# Fitting a nanobody to an Actinomadura RelE/ParE family toxin

A binder at this site must cover nonpolar side chains while finding partners for the charged and polar groups beside them. The target, a type II toxin-antitoxin system RelE/ParE family toxin from Actinomadura (possibly one domain of it), presents this mixture across a helix, a strand and nearby loops. The binder is a 122-residue nanobody. Nothing here has been tested at the bench: all structures and effects on binding are model predictions.

Target sequence: MHGVVRDPDEAEVVDWLVSLTPVQLARVDAVCGLLAMEGTGLGMPLSRPLGDRVWELRINLHPKDIRITYWFPGHDRIVLLTVFRKTRDAEHAQVTRAKQAQKVCEAEHDTDQIISIIETPEGP

Starting nanobody: QVQLQESGGGLVQAGGSLRLSCAVSGSDYIILIVDWYRQAPGKQRELVASLVITGRTDYADSVKGRFTITRDNAKNTVYLQMNSLKPEDTAVYYCHALAIPRTDYVEFYDYWGQGTQVTVSS

Modelled complex:
């Protein structure tokens, strides 16, 4: 993985990844690798569309039920936008936040400066 | 469920080579990582090599350049090629898999093989 989702110094997902134990990080990395391989074909239960070109990756880091939102900016890239713990009552606010993050990402990033966290594998 | 069957262990002289195999069977799971661990007598089990579903590999510093983990998808088998073996490589080697089900929820499952003994003599 190369790059930064929104801003290298303020990236929400990068900060969250740094906070994980080595075991948790290995699990998240493996699921992100599967996402890179499958792209839009990943589907439920691991992924669902949220609308407005935003998708949700679903990972259980027991006991926490984690959601990582993402989108496809083009050129075989996947950009991670936000991360949140799934609770019964807060999902609509998190979906709204993810959609806003996508708009900011698309509007502010020069394609020459965007380095996706996940690149689709060339061969496998 | 996922089942792991190791093979290829044995006695070898220092400087020699062995190839361990881990046959992975089972349906309705996606295998995200296959690892090799080892445990020497009186020591804690330690990670030796990892192979992520993407093809990325990682190795313990003590085996870098000597051990290689690879995968044969047609045989559902992961290999650990061990070259330039040293007496300190003597251990029981365990295959481990991290899997997720293809069904309705995302839970990580850890599966372990029974282990295979590797003994490196001087």
């Amino acid at each position: 993985m190369h790059g930064v989702v929104r801003d290298p110094d303020e990236a929400e997902v990068v900060d969250w990844l740094v906070s994980l134990t080595p075991v948790q990080l290995a699990r998240v990395d493996a699921v992100c690798g599967l996402l890179a391989m499958e792209g839009t074909g990943l589907g439920m239960p691991l992924s669902r569309p949220l609308g407005d070109r935003v998708w949700e990756l679903r990972i259980n880091l027991h006991p926490k039920d984690i959601r990582i939102t993402y989108w496809f900016p083009g050129h075989d890239r996947i950009v991670l936008l936000t991360v949140f713990r799934k609770t019964r009552d807060a999902e609509h606010a998190q979906v709204t936040r993810a959609k806003q993050a996508q708009k900011v990402c698309e509007a502010e990033h020069d394609t020459d400066q965007i380095i996706s966290i996940i690149e689709t594998p060339e061969g496998p | 469920q996922v089942q792991l069957q190791e093979s290829g262990g044995g006695l070898v002289q220092a400087g020699g080579s062995l190839r361990l195999s881990c046959a992975v069977s089972g349906s309705d799971y996606i295998i995200l990582i296959v690892d090799w661990y080892r445990q020497a007598p009186g020591k804690q089990r330690e990670l030796v090599a990892s192979l992520v579903i993407t093809g990325r590999t990682d190795y313990a510093d003590s085996v870098k350049g000597r051990f290689t983990i690879t995968r044969d998808n047609a045989k559902n088998t992961v290999y650990l090629q061990m070259n330039s073996l040293k007496p300190e490589d003597t251990a029981v080697y365990y295959c481990h898999a991290l899997a997720i089900p293809r069904t309705d929820y995302v839970e990580f499952y850890d599966y372990w093989g029974q282990g295979t003994q590797v003994t490196v003599s001087s």

Numbering is sequential along each chain and follows no antibody scheme. Target residues Ala26 to Met37 provide the helical face, Arg58 to Asn60 the strand, and Pro45, Leu46 and His62 lie in loops. Mutations are always in the binder, and each variant is built on and compared with the reference, the best design so far.

## 1. T54S + L98W + F108Y

In the starting binder, Thr54 of CDR2 rests on target Gly33. In CDR3, Leu98 lies against target Arg27, and Phe108 against Arg27, Val31, Ile59 and Asn60. Relative to the start, the combination seems to favor complex formation in the model, and it becomes the reference.

The pose shifts. Ser54 hydrogen-bonds to target Asp29, while binder Arg56 loses its salt bridge to that residue. Trp98 covers target Arg27 and Val31. Tyr108 exchanges Arg27 for Leu46 and adds a hydrogen bond to the target's Arg58 backbone. Broader aromatic packing and new polar pairing plausibly help, but no single mutation can be credited.

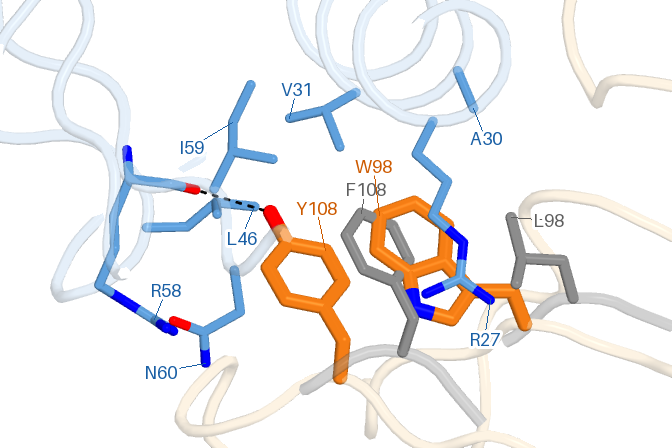
F108Y and L98W near target Arg27, Val31 and Arg58 to Asn60, with old side chains gray, new ones orange and target residues blue. The close-ups each come from a single predicted structure, whose polar contacts are dashed; the discussion ignores those that don't recur across predictions.

## 2. S54K + Y108F + D110N

Binder Ser54 and Tyr108 hydrogen-bond to target Asp29 and the Arg58 backbone, respectively, and Asp110 of CDR3 forms a salt bridge with target Arg27. Introducing these mutations sharply decreases predicted affinity.

No reliable pose emerges. Two hydroxyl groups and a negative charge disappear together, and any of these losses could contribute.

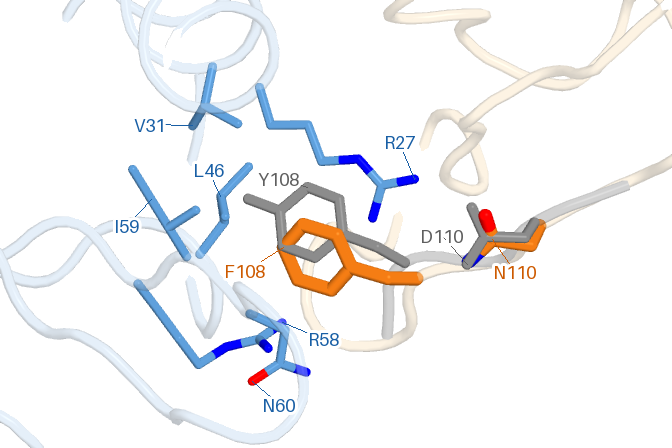
Y108F and D110N laid onto the reference pose, near target Arg27, Val31 and Arg58.

## 3. D104S + D110T

Binder Asp104, in CDR3, only grazes target Met44 and Pro45, whereas Asp110 pairs with Arg27. The predicted affinity of this variant is severely compromised.

Ser104 and Thr110 make only marginal contact, and the backbone hydrogen bonds linking binder Tyr105 and Val106 to target Arg58 vanish. The lost salt bridge is a likely cause, though position 104 may contribute.

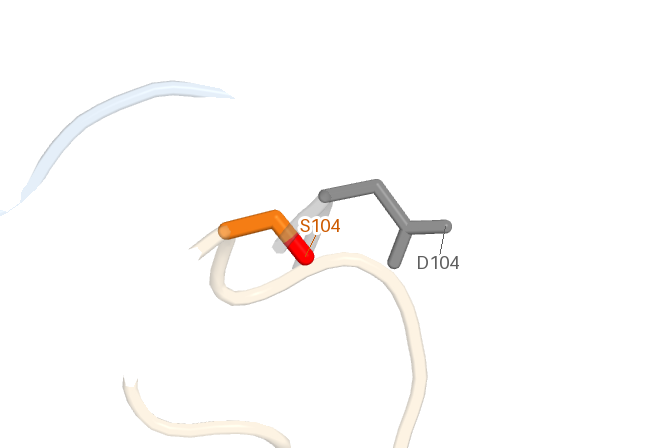
D104S, with no target residue close enough to be drawn.

## 4. D110G

This mutation alone removes the binder side chain that pairs with target Arg27. Relative to the reference, the variant is predicted to bind far worse.

The model cannot place it with confidence. Glycine both deletes the carboxylate and frees the backbone, so either charge or loop shape could be responsible.

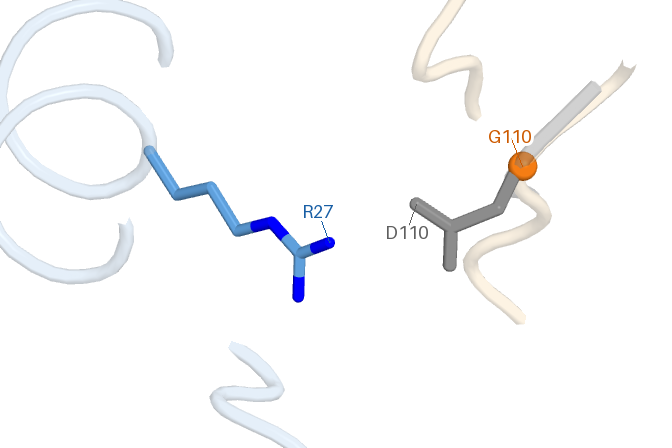
D110G beside target Arg27.

## 5. D110S

Serine puts a small, neutral, polar group in place of the same salt-bridging aspartate. With this mutation, the nanobody is expected to bind much less strongly.

Ser110 hardly reaches target Arg27, and binder Tyr105 and Val106 again lose their backbone hydrogen bonds with target Arg58. Since serine fails without glycine's flexibility, the carboxylate seems the important feature, perhaps anchoring the rest of CDR3.

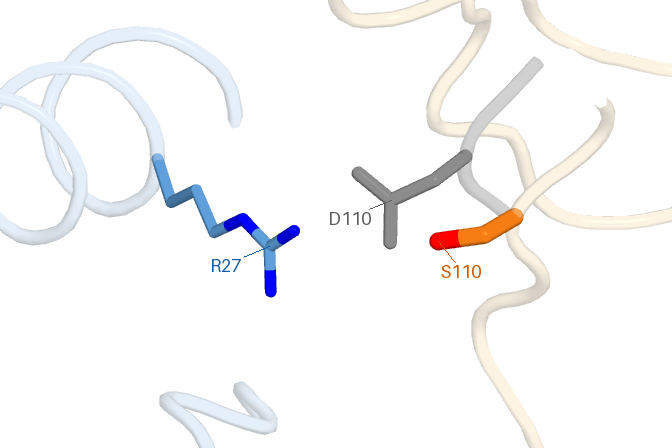
D110S beside target Arg27.

## 6. Y108L + D110E

Binder Tyr108 contacts target Val31, Leu46 and the strand, while Asp110 pairs with Arg27. Taken together, the mutations appear to disfavor binding strongly in the model.

The pose is uncertain. Glutamate keeps the charge on a longer arm, and leucine gives up both ring and hydroxyl. Whether glutamate alone would be tolerated remains open.

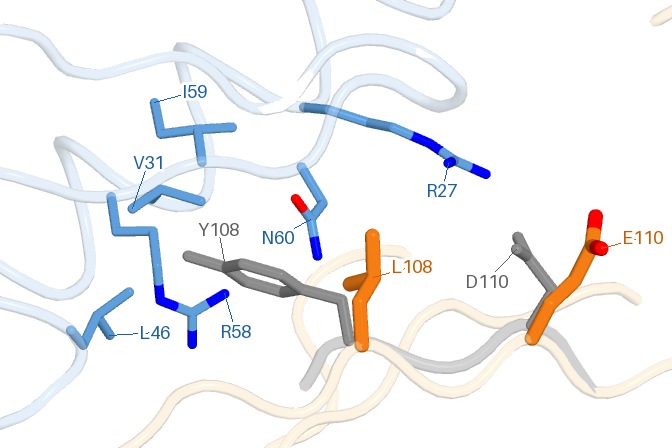
Y108L and D110E laid onto the reference pose, near target Arg27, Val31 and Arg58.

## 7. I30L + R56W + E107R

Binder Ile30 of CDR1 lies on target Leu34, Arg56 of CDR2 skims Leu25 and Asp29, and Glu107 of CDR3 forms a salt bridge with Arg58. Relative to the reference, this set is predicted to disfavor complex formation.

Trp56 finds target Ala26, but binder Leu30 and Leu32 both slip from target Leu34, and Arg107 has no stable partner. Weaker helix packing and a positive charge near target Arg58 are both plausible costs.

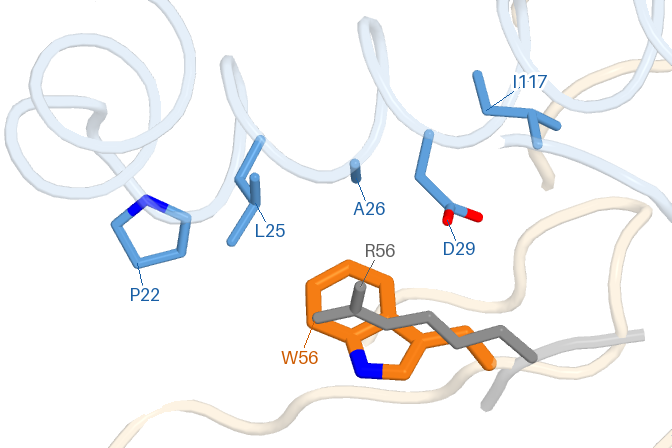
R56W near target Leu25, Ala26 and Asp29.

## 8. L32I + Y108W

Binder Leu32 of CDR1 covers target Ala30 and Leu34, and Tyr108 sits between helix and strand. Introducing the pair greatly lowers predicted affinity.

No dependable pose results. Tryptophan may be too bulky and lacks tyrosine's hydroxyl, but the altered branching at position 32 could also be responsible.

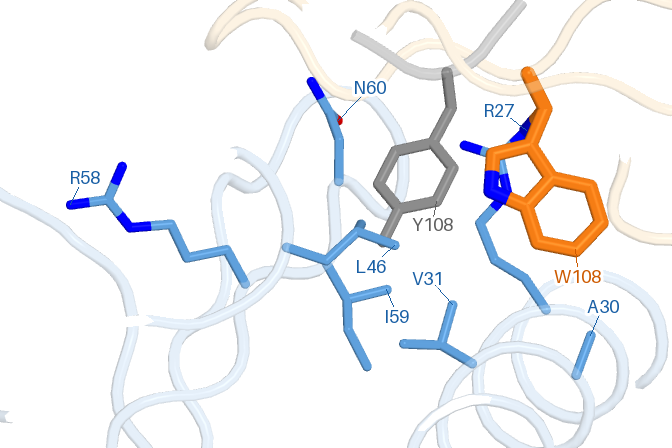
Y108W among target Arg27, Val31, Leu46 and Arg58 to Asn60.

## 9. E107L

Leucine replaces the binder glutamate that pairs with target Arg58. Predicted affinity is compromised.

Leu107 makes no lasting contact. Helix contacts rearrange, with binder Arg56 replacing Ser54 as the partner of target Asp29. Both leucine and the earlier arginine lack a steady partner here, suggesting that this polar edge prefers an acidic side chain.

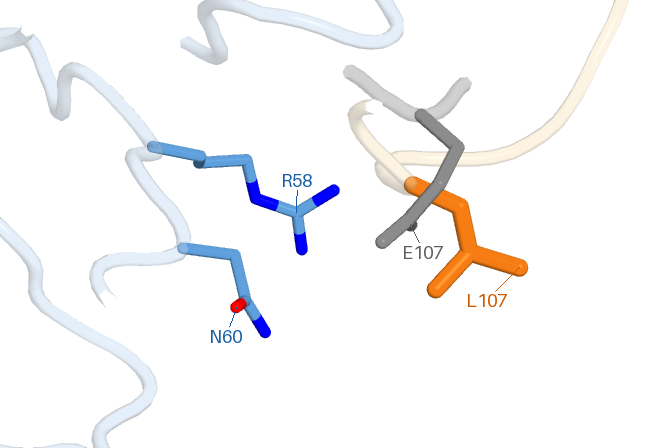
E107L near target Arg58 and Asn60.

## 10. D104G

This mutation removes a binder side chain that only brushes target Met44 and Pro45. Relative to the reference, the variant probably binds worse, according to the model.

Gly104 remains peripheral, but binder Tyr105 loses its contact with target Leu46 and its backbone hydrogen bond with Arg58, while Val106 gains Pro45. Asp104 may therefore support the loop's shape despite making little direct contact.

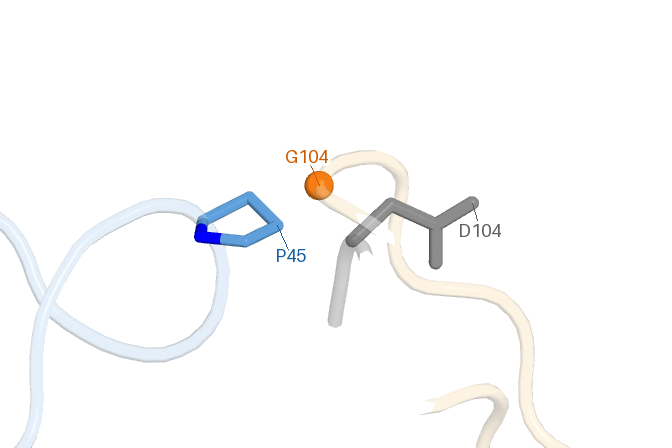
D104G near target Pro45.

## 11. I53S + D110S

Binder Ile53 of CDR2 lies against target Ala30 and Met37, and Asp110 pairs with Arg27. With both changed to serine, the nanobody is expected to bind far less strongly.

The model gives no trustworthy pose. D110S is already very costly alone, so the effect of removing the nonpolar side chain at 53 cannot be separated out.

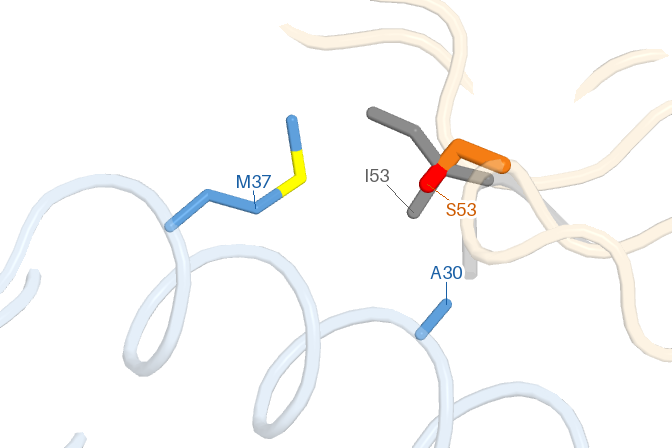
I53S laid onto the reference pose, near target Ala30 and Met37.

## 12. V52T + W98L + V106I

Binder Val52 of CDR2 contacts target Ala26, Asp29 and Ala30. Trp98 covers Arg27 and Val31, and Val106 shares a backbone hydrogen bond with Arg58. Taken together, the mutations appear strongly unfavorable for predicted binding.

Placement on the target is again uncertain. Shrinking residue 98 and putting a hydroxyl against the helix alanines could each weaken packing, and a contribution from Ile106 cannot be excluded.

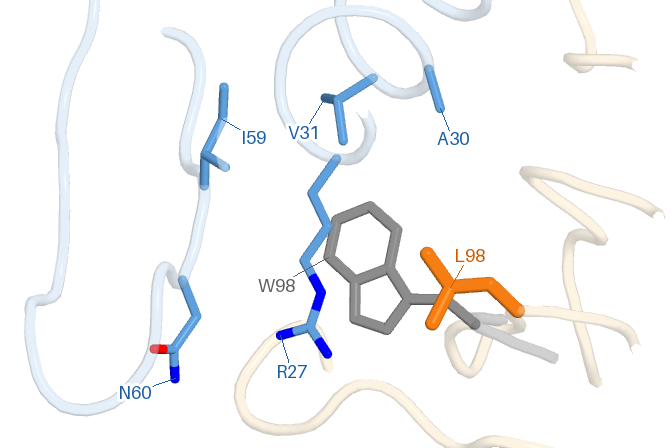
W98L near target Arg27, Ala30 and Val31.

## 13. W98Y

Tyrosine replaces the binder indole that spans target Arg27 and Val31. Relative to the reference, W98Y seems to disfavor complex formation strongly in the model.

Tyr98 keeps Arg27 and hydrogen-bonds to the target's Asn60 backbone, but leaves Val31. The pose shifts, and binder Ile53 loses target Ala30 and Met37. Leucine in the starting design also misses Val31, so tryptophan's breadth appears to matter more than aromaticity alone.

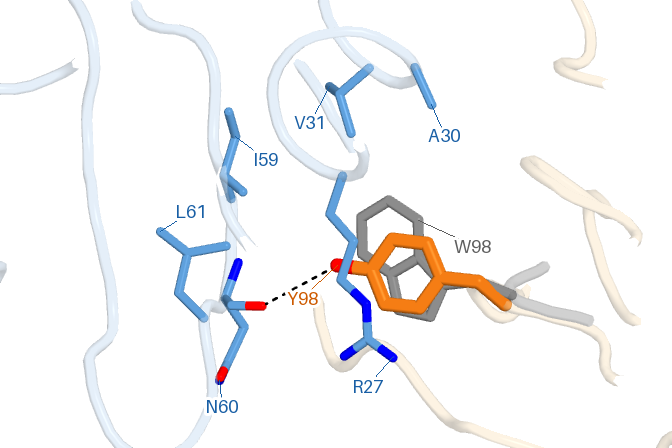
W98Y near target Arg27, Val31 and Asn60.

## 14. I100T + V106L

In CDR3, binder Ile100 makes only glancing contact with target Leu46, and Val106 shares a backbone hydrogen bond with Arg58. Introducing the pair increases predicted affinity, and this variant becomes the reference.

Thr100 now rests on target Leu46, and Leu106 reaches Pro45, Leu46 and Arg58. Binder Leu32 and Ile53 gain target Val31 and Leu34, respectively, although some contacts go, including the Ser54 hydrogen bond. Fuller coverage of the target loop is a plausible explanation, but neither mutation is tested alone.

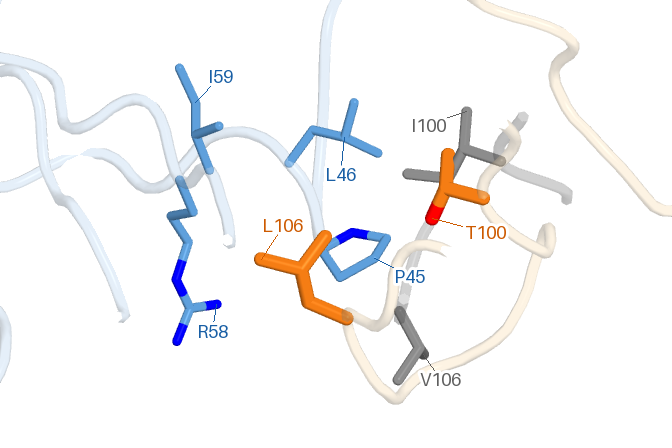
V106L and I100T near target Pro45, Leu46 and Arg58.

## 15. V52F

In the new reference, binder Val52 lies against target Ala30. Predicted affinity is improved by V52F, which is carried forward into the reference.

Phe52 covers both Ala26 and Ala30. These small side chains, one helical turn apart, probably leave room for a flat ring to bury more surface than valine can.

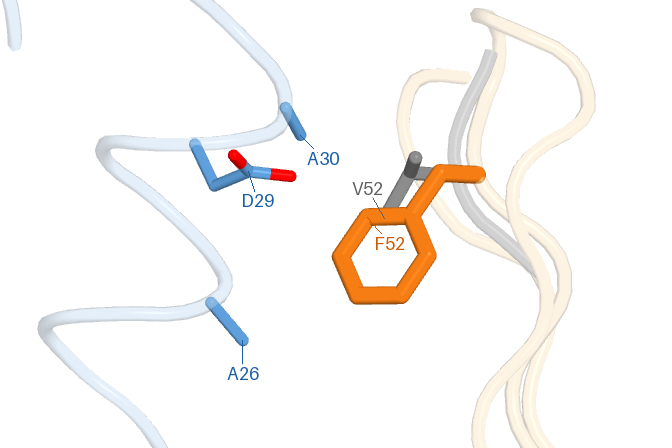
V52F near target Ala26, Asp29 and Ala30.

## 16. I53W + E107L

Binder Ile53 now rests on target Leu34 and Met37, and Glu107 hydrogen-bonds to Asn60 and His62. Relative to the reference, the variant is predicted to bind far worse.

No convincing pose is found. Leucine cannot make glutamate's hydrogen bonds and is already unfavorable in an earlier background. Tryptophan may additionally crowd the helix.

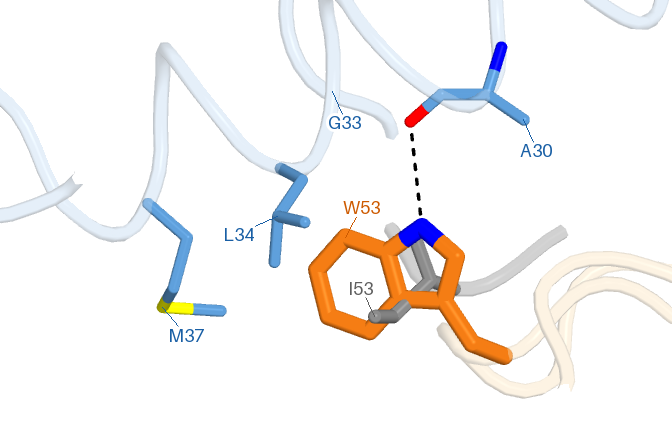
I53W near target Gly33, Leu34 and Met37.

## 17. S54P

Binder Ser54 is now only loosely in touch with target Gly33, Met37 and Pro121. With proline here, the nanobody is expected to bind less strongly.

Pro54 settles on Gly33 and Met37, but binder Ile33 loses target Ala26 and Phe52 loses Ala30. Proline's rigid backbone may reshape CDR2, gaining local contact at its neighbors' expense.

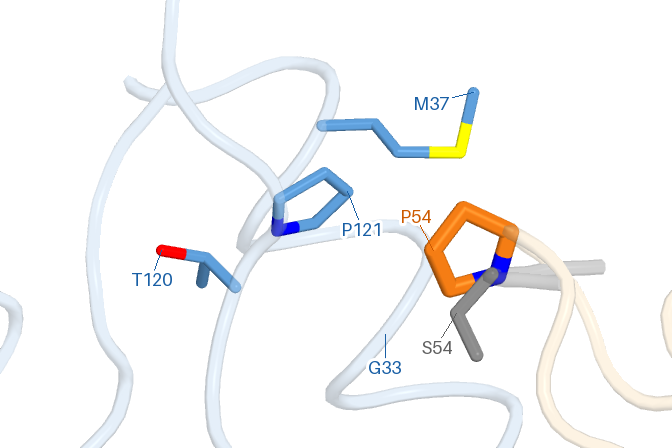
S54P near target Gly33, Met37 and Pro121.

## 18. Y105H

Binder Tyr105, in CDR3, only skirts target Pro45. Taken on its own, Y105H appears roughly neutral for predicted binding, and the reference is retained.

His105 is equally peripheral, and binder Leu106 gains contact with target Asn60 without evident benefit. The ring at 105 probably contributes little in this background.

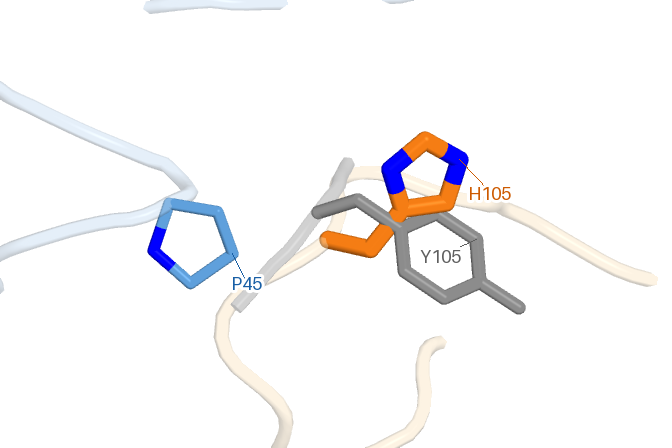
Y105H near target Pro45.

## The final design and the target's preferences

The best design is variant 15, carrying V52F + T54S + L98W + I100T + V106L + F108Y. It has a confidently modelled interface and is predicted to bind far better than the start.

Final nanobody: QVQLQESGGGLVQAGGSLRLSCAVSGSDYIILIVDWYRQAPGKQRELVASLFISGRTDYADSVKGRFTITRDNAKNTVYLQMNSLKPEDTAVYYCHAWATPRTDYLEYYDYWGQGTQVTVSS

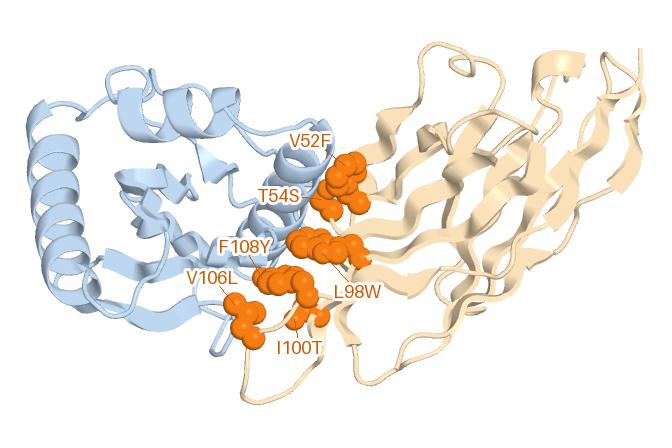
The final complex, with the target pale blue, the binder pale orange and side chains that differ from the start as orange spheres.

Along the target helix, the predictions favor broad nonpolar coverage: binder Phe52 over Ala26 and Ala30, and Trp98 across Arg27 and Val31. Binder Ile30, Leu32, Ile33 and Ile53 extend this surface as far as target Leu34 and Met37. In CDR3, Tyr108 links helix and strand and hydrogen-bonds to the target's Arg58 backbone, while Leu106 covers Pro45 and Leu46. Support for these two residues comes only from combined mutations.

Among polar contacts, the predictions most clearly favor binder Asp110 opposite target Arg27, followed by Glu107 beside the strand, where it finally pairs with Asn60 and His62. Binder Arg56 also pairs with target Asp29, though that contact comes and goes. Position 105 tolerates histidine. The changes to avoid, on these predictions, are neutralizing 110 or 107, shrinking Trp98, and placing glycine at 104 or proline at 54, where even a peripheral residue seems able to disturb its neighbors' contacts.